The target is a type II toxin-antitoxin system HicA family toxin.

Target sequence: MKSLSSREVIKMLEADGWVHVRTKGDHHQYKHPTKPGRVTVAHPVKDIPPKTLRSIYRQAGWNWDERK

Starting nanobody binder, numbered sequentially along the chain: QVQLVESGGGLVQAGDSLRVSCAGSGFDGVILYLGWFRQAPGKEREFVASILFTGTTDYADSVRGRFTISRDNAESMMYLQMNSLKPEDTAVYYCAALDTATASLRRPSGWEYWGQGTQVTVSS

The predicted pose of the binder on its target:
């Protein structure tokens, strides 16, 4: 199963309208103007662990089964 | 090497439907946006529709309600279902892709990758 880098995930968040609101250490937090919650991404990370990537998808409301 | 290949163009009559497809290959990451542009003879290439990897769509006013863009991320395919076709829809239809975030999706200059185009001709 293909993993993603934090750079790729940040591009996806930005394209989906998420806005960077805070950095604490290497953790970058994002909020969306119309979606609830926050997404936290450790950056930089070359290969995000699968459980972490699935958590990011859940936080962002993205379909895990359709990722490619 | 990124490649986009359109198919499904042809000659139809006004009022008919037609579905064009775009097959993508060679991407190293997530394809953020896919889109369709079209170019009629003597005119500039114009925006038709776009779709984000999440399924969020945008349409030019001239096609809204008649055309539907969709994508299959697992298969790297994009489709444009064109209903209620008019002679004014006659054009070469281009598939386009963008794997970076941008605000310029309605302009051709905002897109990184292009297919060769497929001709759609709508006779009256």
């Amino acid at each position: 199963m293909k993993s993603l880098s934090s750079r790729e995930v940040i591009k996806m968040l930005e394209a989906d309208g998420w806005v960077h609101v805070r950095t604490k250490g290497d953790h970058h937090q994002y909020k969306h103007p119309t979606k609830p919650g926050r997404v936290t991404v450790a950056h930089p990370v070359k290969d995000i662990p699968p459980k972490t990537l699935r958590s990011i998808y859940r936080q962002a409301g993205w379909n895990w089964d359709e990722r490619k | 090497q990124v490649q986009l290949v359109e198919s499904g163009g042809g000659l139809v009559q006004a009022g008919d439907s037609l579905r064009v497809s775009c097959a993508g290959s060679g991407f190293d990451g997530v394809i953020l946006y896919l889109g369709w542009f079209r170019q009629a003879p003597g005119k500039e290439r114009e925006f038709v529709a776009s779709i984000l990897f999440t399924g969020t769509t945008d349409y030019a006013d001239s096609v809204r309600g008649r055309f539907t863009i969709s994508r299959d991320n697992a298969e790297s395919m994009m489709y444009l279902q064109m209903n209620s076709l008019k002679p004014e829809d006659t054009a070469v239809y281009y598939c386009a892709a963008l794997d970076t975030a941008t605000a310029s999706l309605r302009r051709p200059s905002g897109w990184e990758y292009w297919g060769q185009g497929t001709q759609v001709t709508v006779s009256s």

All complexes described here are computer models, and the binding outcomes drawn from them are predictions rather than measurements.

The first candidate carries A101P in the binder's CDR3, where alanine rests against A15 in a target helix. Taken on its own, the swap is predicted to favor binding strongly, and the candidate becomes the parent, the best design so far and the basis for further swaps. Proline keeps the A15 contact and also reaches target K11 and E14, while binder N73 gains a hydrogen bond to the backbone of target E66. The ring probably stiffens the loop and offers a compact nonpolar surface to the helix.

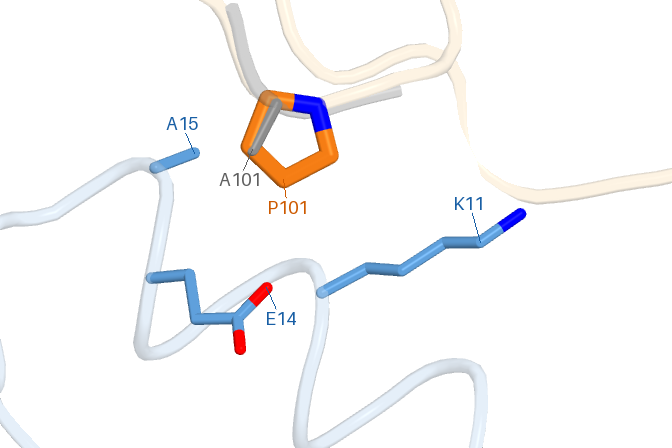
A101P beside target K11, E14 and A15, with the old side chain in gray, the new one in orange and target residues in blue. The close-ups each come from a single predicted structure, whose polar contacts are dashed; the text counts only contacts that most of the models share.

A change is made in CDR1: L32M, replacing a leucine that lies against target K11, M12 and A15. The predicted outcome is a large decline in binding. No reliable pose emerges. Methionine is also hydrophobic, but its longer, flexible chain may fit this patch less well than branched leucine.

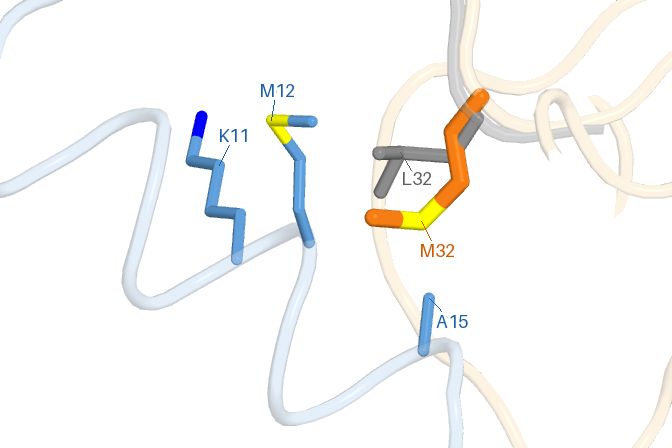
L32M near target K11, M12 and A15, with the variant laid onto the earlier design's pose.

P101Y replaces the proline that contacts target K11, E14 and A15. The variant's affinity is estimated to be far lower than the parent's. Tyrosine retains only A15, and the hydrogen bond from binder N73 to target E66 disappears. Despite its size, tyrosine covers less of the helix, suggesting that the position rewards compactness and a constrained backbone.

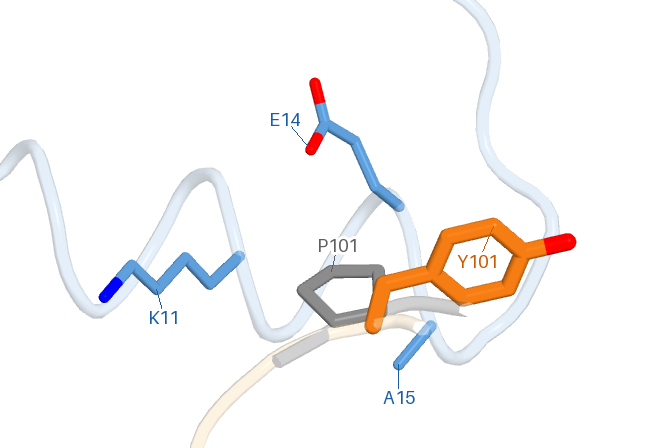
P101Y with target K11, E14 and A15.

V30T alters a CDR1 valine that sits against target M12. By itself, the swap appears in the model to disfavor binding. Threonine only grazes target M12 and K68. Binder D28 gains a salt bridge with target K2 and binder F53 contacts target D16, but the bond between N73 and target E66 is lost. Since valine and threonine are similar in shape, the likely cost is a hydroxyl in place of a methyl beside hydrophobic M12.

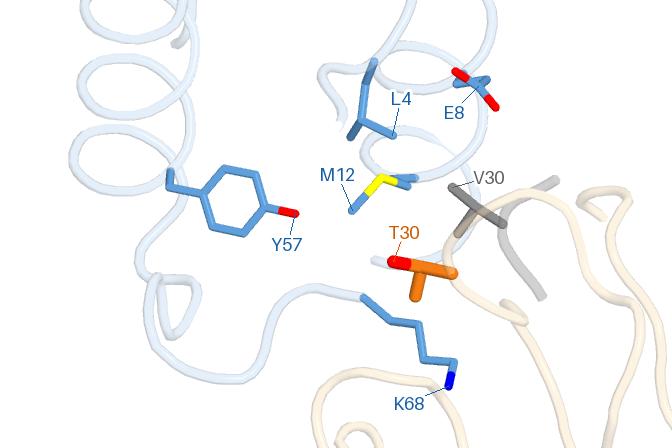
V30T among target L4, E8, M12, Y57 and K68.

Several changes are made together: L34M in CDR1, T57A in CDR2, and A103K and G110E in CDR3, none at a residue in steady contact with the target. The computed outcome is an improvement, and this candidate becomes the parent. The new side chains also stay off the target, while binder S76 gains a hydrogen bond to target K68 and N73 loses its bond to target E66. An indirect effect on loop shape is possible, but no single swap can be credited.

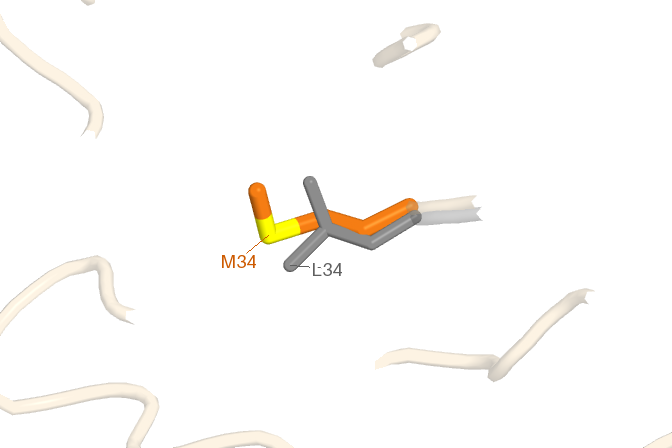
L34M, with no target residue close enough to be drawn.

G29S adds a side chain at a CDR1 glycine that brushes target E8. The variant's estimated affinity is close to that of the parent, which is retained. Serine makes the same marginal contact, and the hydrogen bond from binder S76 to target K68 is lost. This edge of the interface seems to have room for a small polar group without rewarding it.

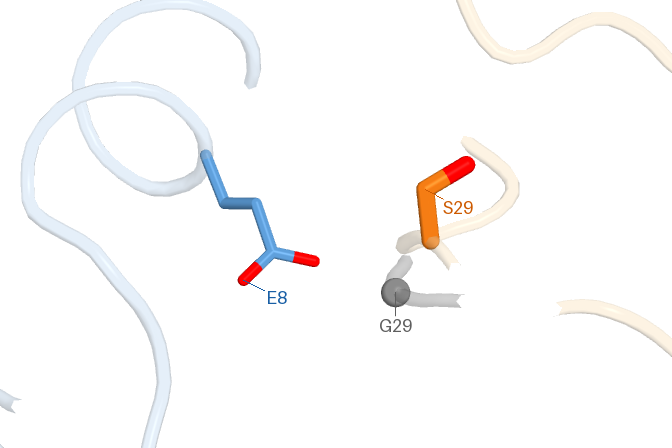
G29S beside target E8.

The next candidate combines G29A, V30E and L32F in CDR1 with L52S in CDR2. In the parent, G29 brushes target E8, V30 contacts L4 and M12, L32 contacts K11, M12 and A15, and L52 contacts A15 and D16. Taken together, the swaps are predicted to disfavor binding strongly. The binder adopts a different pose, in which the altered CDR1 residues have no steady contact and S52 meets target P33. Adding charge, bulk and polarity at once probably disrupts the hydrophobic face, although the individual effects cannot be separated.

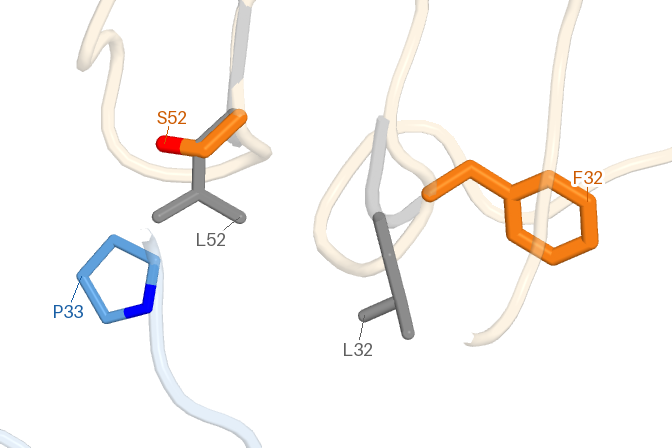
L32F and L52S with target P33, the old binder laid onto the new pose.

A change is made in CDR3: T102S, at a threonine with no lasting target contact. The modeled outcome is essentially no change in binding, and the parent stays. Serine likewise makes no steady contact, so the missing methyl group probably matters little.

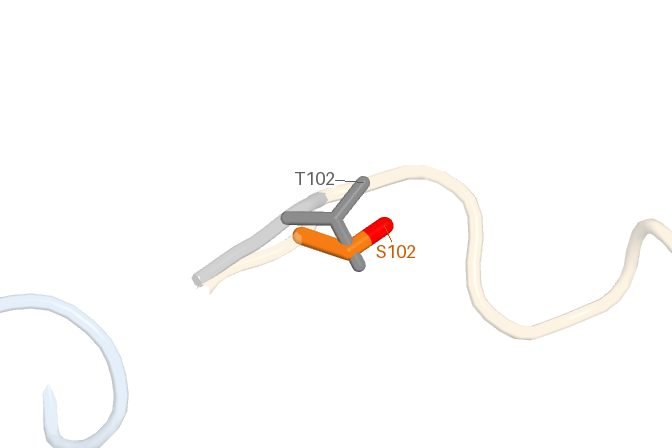
T102S, with no target residue near enough to show.

T100A shortens another CDR3 threonine that does not steadily touch the target. The variant's affinity is estimated to be lower than the parent's. Alanine makes no steady contact either, but binder V30 loses target L4 and P101 loses target A15. A salt bridge from binder D28 to target K2 and a backbone hydrogen bond from binder A74 to target E66 do not compensate. T100 may help to position the neighboring proline.

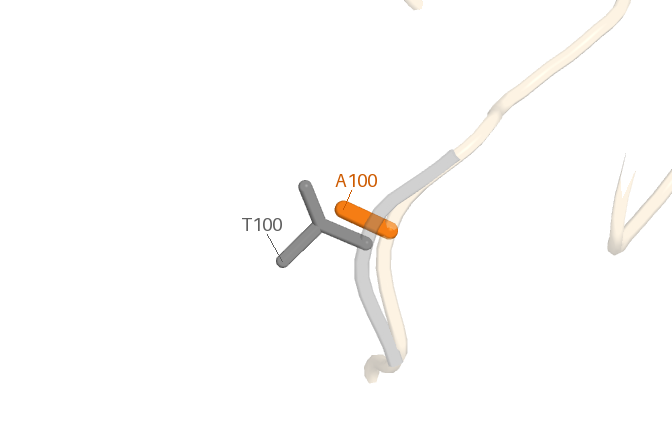
T100A, with no target residue within drawing range.

L32F is now tested singly, replacing the leucine against target K11, M12 and A15. On its own, it is predicted to disfavor binding strongly. The model settles on no dependable pose. Together with the methionine result, this suggests that hydrophobicity is insufficient here and that leucine's size and branching matter.

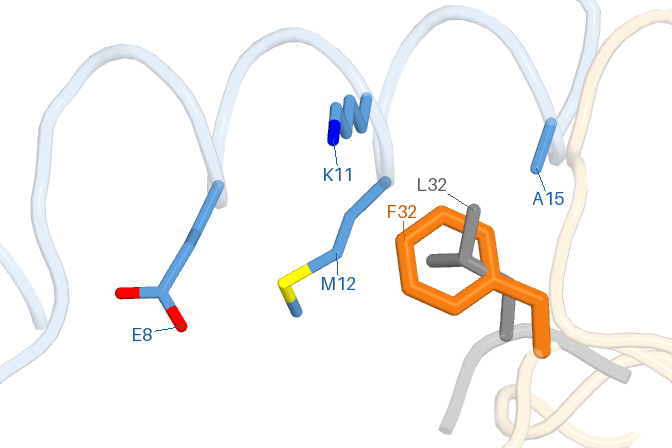
L32F with target E8, K11, M12 and A15.

A change restores the starting residue in CDR3: P101A, removing the ring that meets target K11, E14 and A15. The predicted outcome is a decline in binding. Alanine keeps E14 and A15 but no longer lies against K11, which instead forms a hydrogen bond with the backbone of binder D99. That bond apparently cannot replace proline's surface and rigidity.

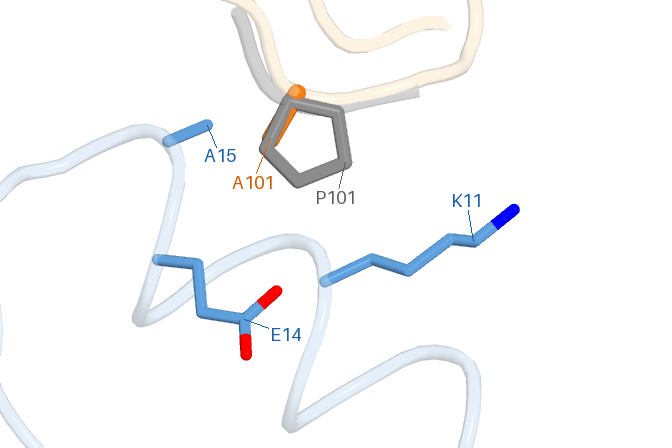
P101A against target K11, E14 and A15.

Another candidate joins G29S, A57P, P101A and S104D. Of the original residues, G29 grazes target E8, P101 contacts K11, E14 and A15, and A57 and S104 have no steady partner. The variant's affinity is estimated to be far below the parent's. A101 retains only A15, S29 still grazes E8, P57 and D104 stay off the target, and binder F53 gains target D16. The decline exceeds that of P101A alone, and G29S alone is neutral, so A57P, S104D or the combination probably adds a cost.

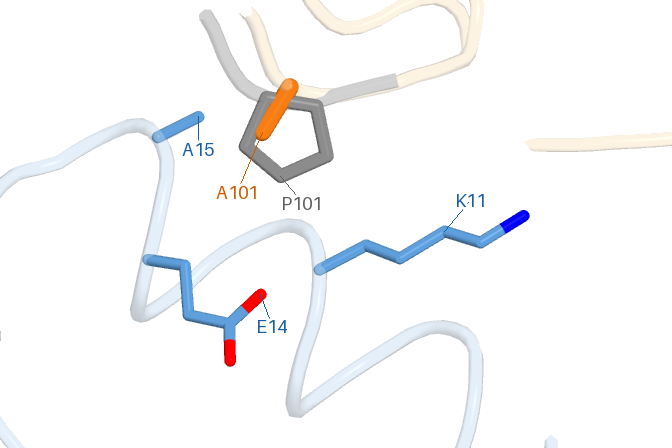
P101A, one of this candidate's swaps, with target K11, E14 and A15.

Y33K replaces a CDR1 tyrosine that rests on target A15. Taken alone, the swap appears in the model to disfavor binding strongly. Lysine makes no steady contact, and binder V30 loses target L4. A flexible, charged chain is probably a poor substitute for an aromatic ring over the methyl group of A15.

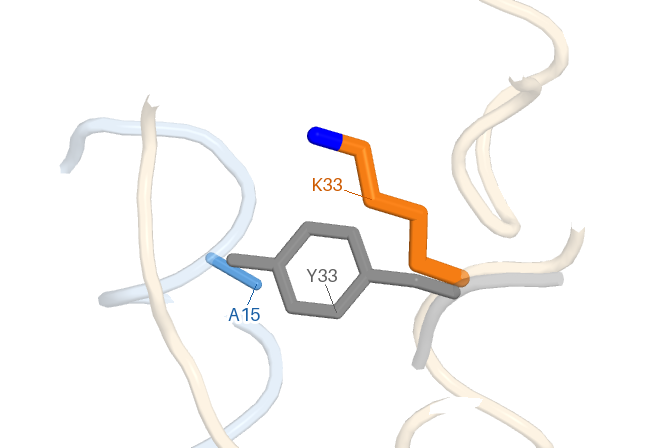
Y33K beside target A15.

A change is made in CDR2: F53W, enlarging the ring that lies against target M12 and W62. The computed outcome is a large decline in binding. Tryptophan keeps both contacts and adds a hydrogen bond to the backbone of M12, but binder V30 loses target L4 and P101 loses target A15. The larger ring may shift the binder enough to loosen its fit elsewhere.

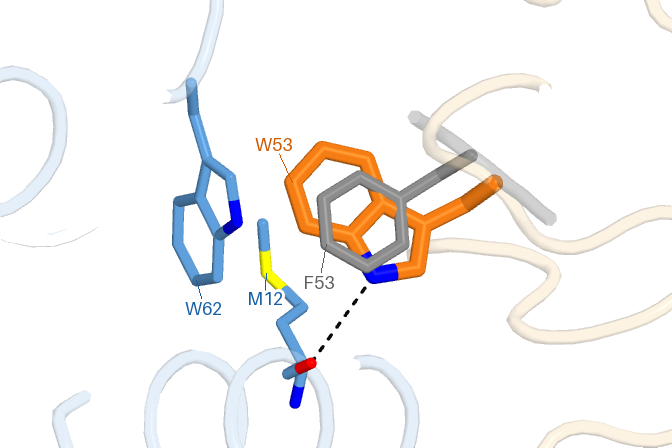
F53W with target M12 and W62.

D28N, G29A, L32R and P101H are introduced together. In the parent, D28 and G29 skim target E8, L32 contacts K11, M12 and A15, and P101 contacts K11, E14 and A15. The variant's affinity is estimated to be much lower than the parent's, and no trustworthy pose is found. Positions 32 and 101 are each sensitive to single swaps, and arginine would bring positive charge near target K11, but this candidate does not isolate a cause.

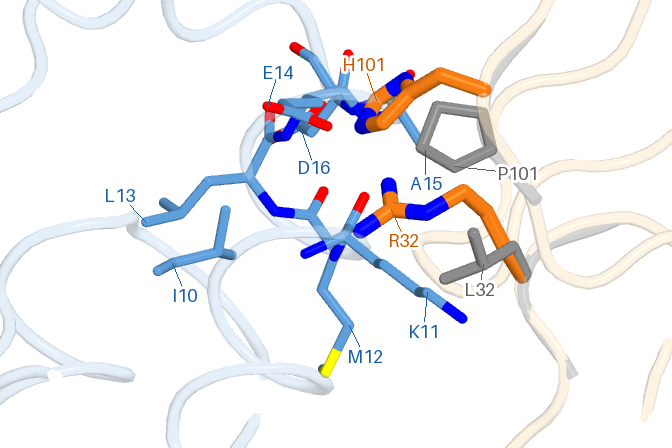
L32R and P101H near target K11, M12, E14, A15 and D16, with the variant laid onto the earlier design's pose.

L52I moves the branch point of a CDR2 leucine that contacts target A15 and D16. In isolation, the swap is predicted to be roughly binding-neutral, and the parent is kept. Isoleucine only brushes A15, and binder P101 loses its contact with that residue. The contacts do not explain why the thinner packing costs so little.

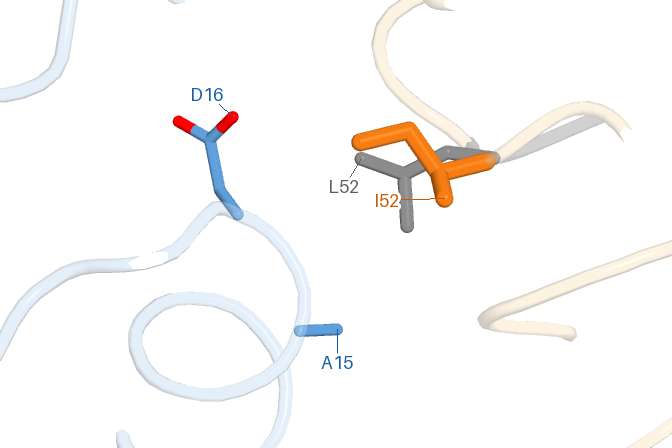
L52I with target A15 and D16.

A change is made in CDR3: E112A, at a glutamate without steady target contact. The predicted outcome is an improvement in binding, and this candidate becomes the parent. Alanine also stays off the target, so direct contacts offer no explanation. Removing a negative charge might alter the loop's conformation or its longer-range electrostatics.

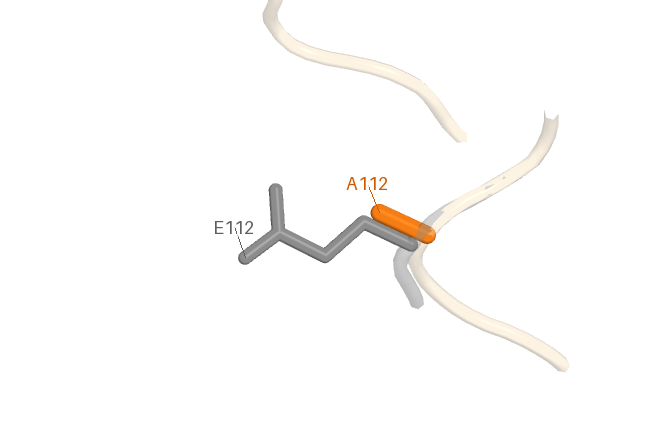
E112A, with no target residue close enough to appear.

T54V replaces a CDR2 threonine that lightly touches target D16 and W62. The variant's affinity is estimated to be far lower than the parent's. Valine settles against W62 and binder V30 gains target E8, but binder F53 loses its own contact with W62. Valine may be displacing a better aromatic partner, and it lacks the hydroxyl that could suit the neighborhood of acidic D16.

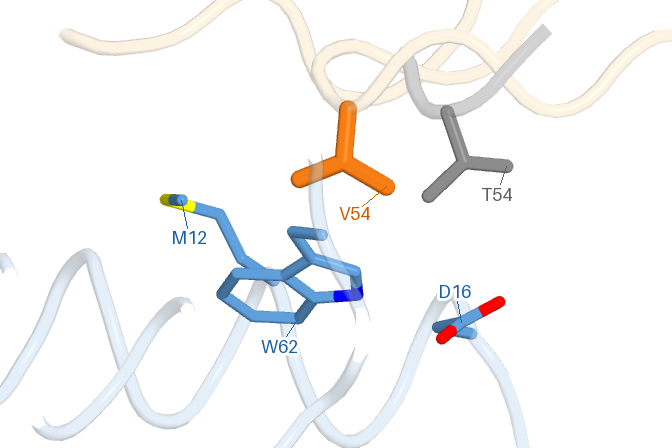
T54V with target M12, D16 and W62.

The best design overall carries L34M, T57A, A101P, A103K, G110E and E112A. It has a confidently modeled interface and is predicted to bind far better than the starting nanobody.

Final sequence: QVQLVESGGGLVQAGDSLRVSCAGSGFDGVILYMGWFRQAPGKEREFVASILFTGTADYADSVRGRFTISRDNAESMMYLQMNSLKPEDTAVYYCAALDTPTKSLRRPSEWAYWGQGTQVTVSS

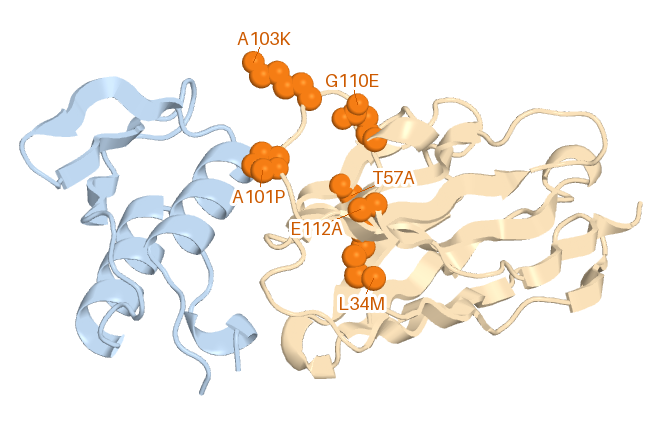
The final complex, with the target in pale blue, the binder in pale orange and side chains that differ from the start as orange spheres.

The predictions favor a closely fitted, mostly nonpolar binder surface over the target's helical K11, M12, E14, A15 and D16, extending to W62 in a loop. On the binder, they favor valine at 30 against M12, leucine at 32 across K11, M12 and A15, tyrosine at 33 over A15, phenylalanine at 53 against M12 and W62, and proline at 101 against K11 and E14. Position 52, near A15 and D16, accepts leucine or isoleucine, while threonine is preferred to valine at 54 and to alanine at 100. Serine is tolerated at 29 and 102, and swaps away from the interface, such as E112A, can improve predicted binding.

The models argue against larger rings at 32, 53 or 101, methionine at 32, alanine at 101, and polar or charged replacements at 30 and 33. Extra hydrogen bonds and salt bridges do not appear to make up for disturbed packing around target M12 and A15.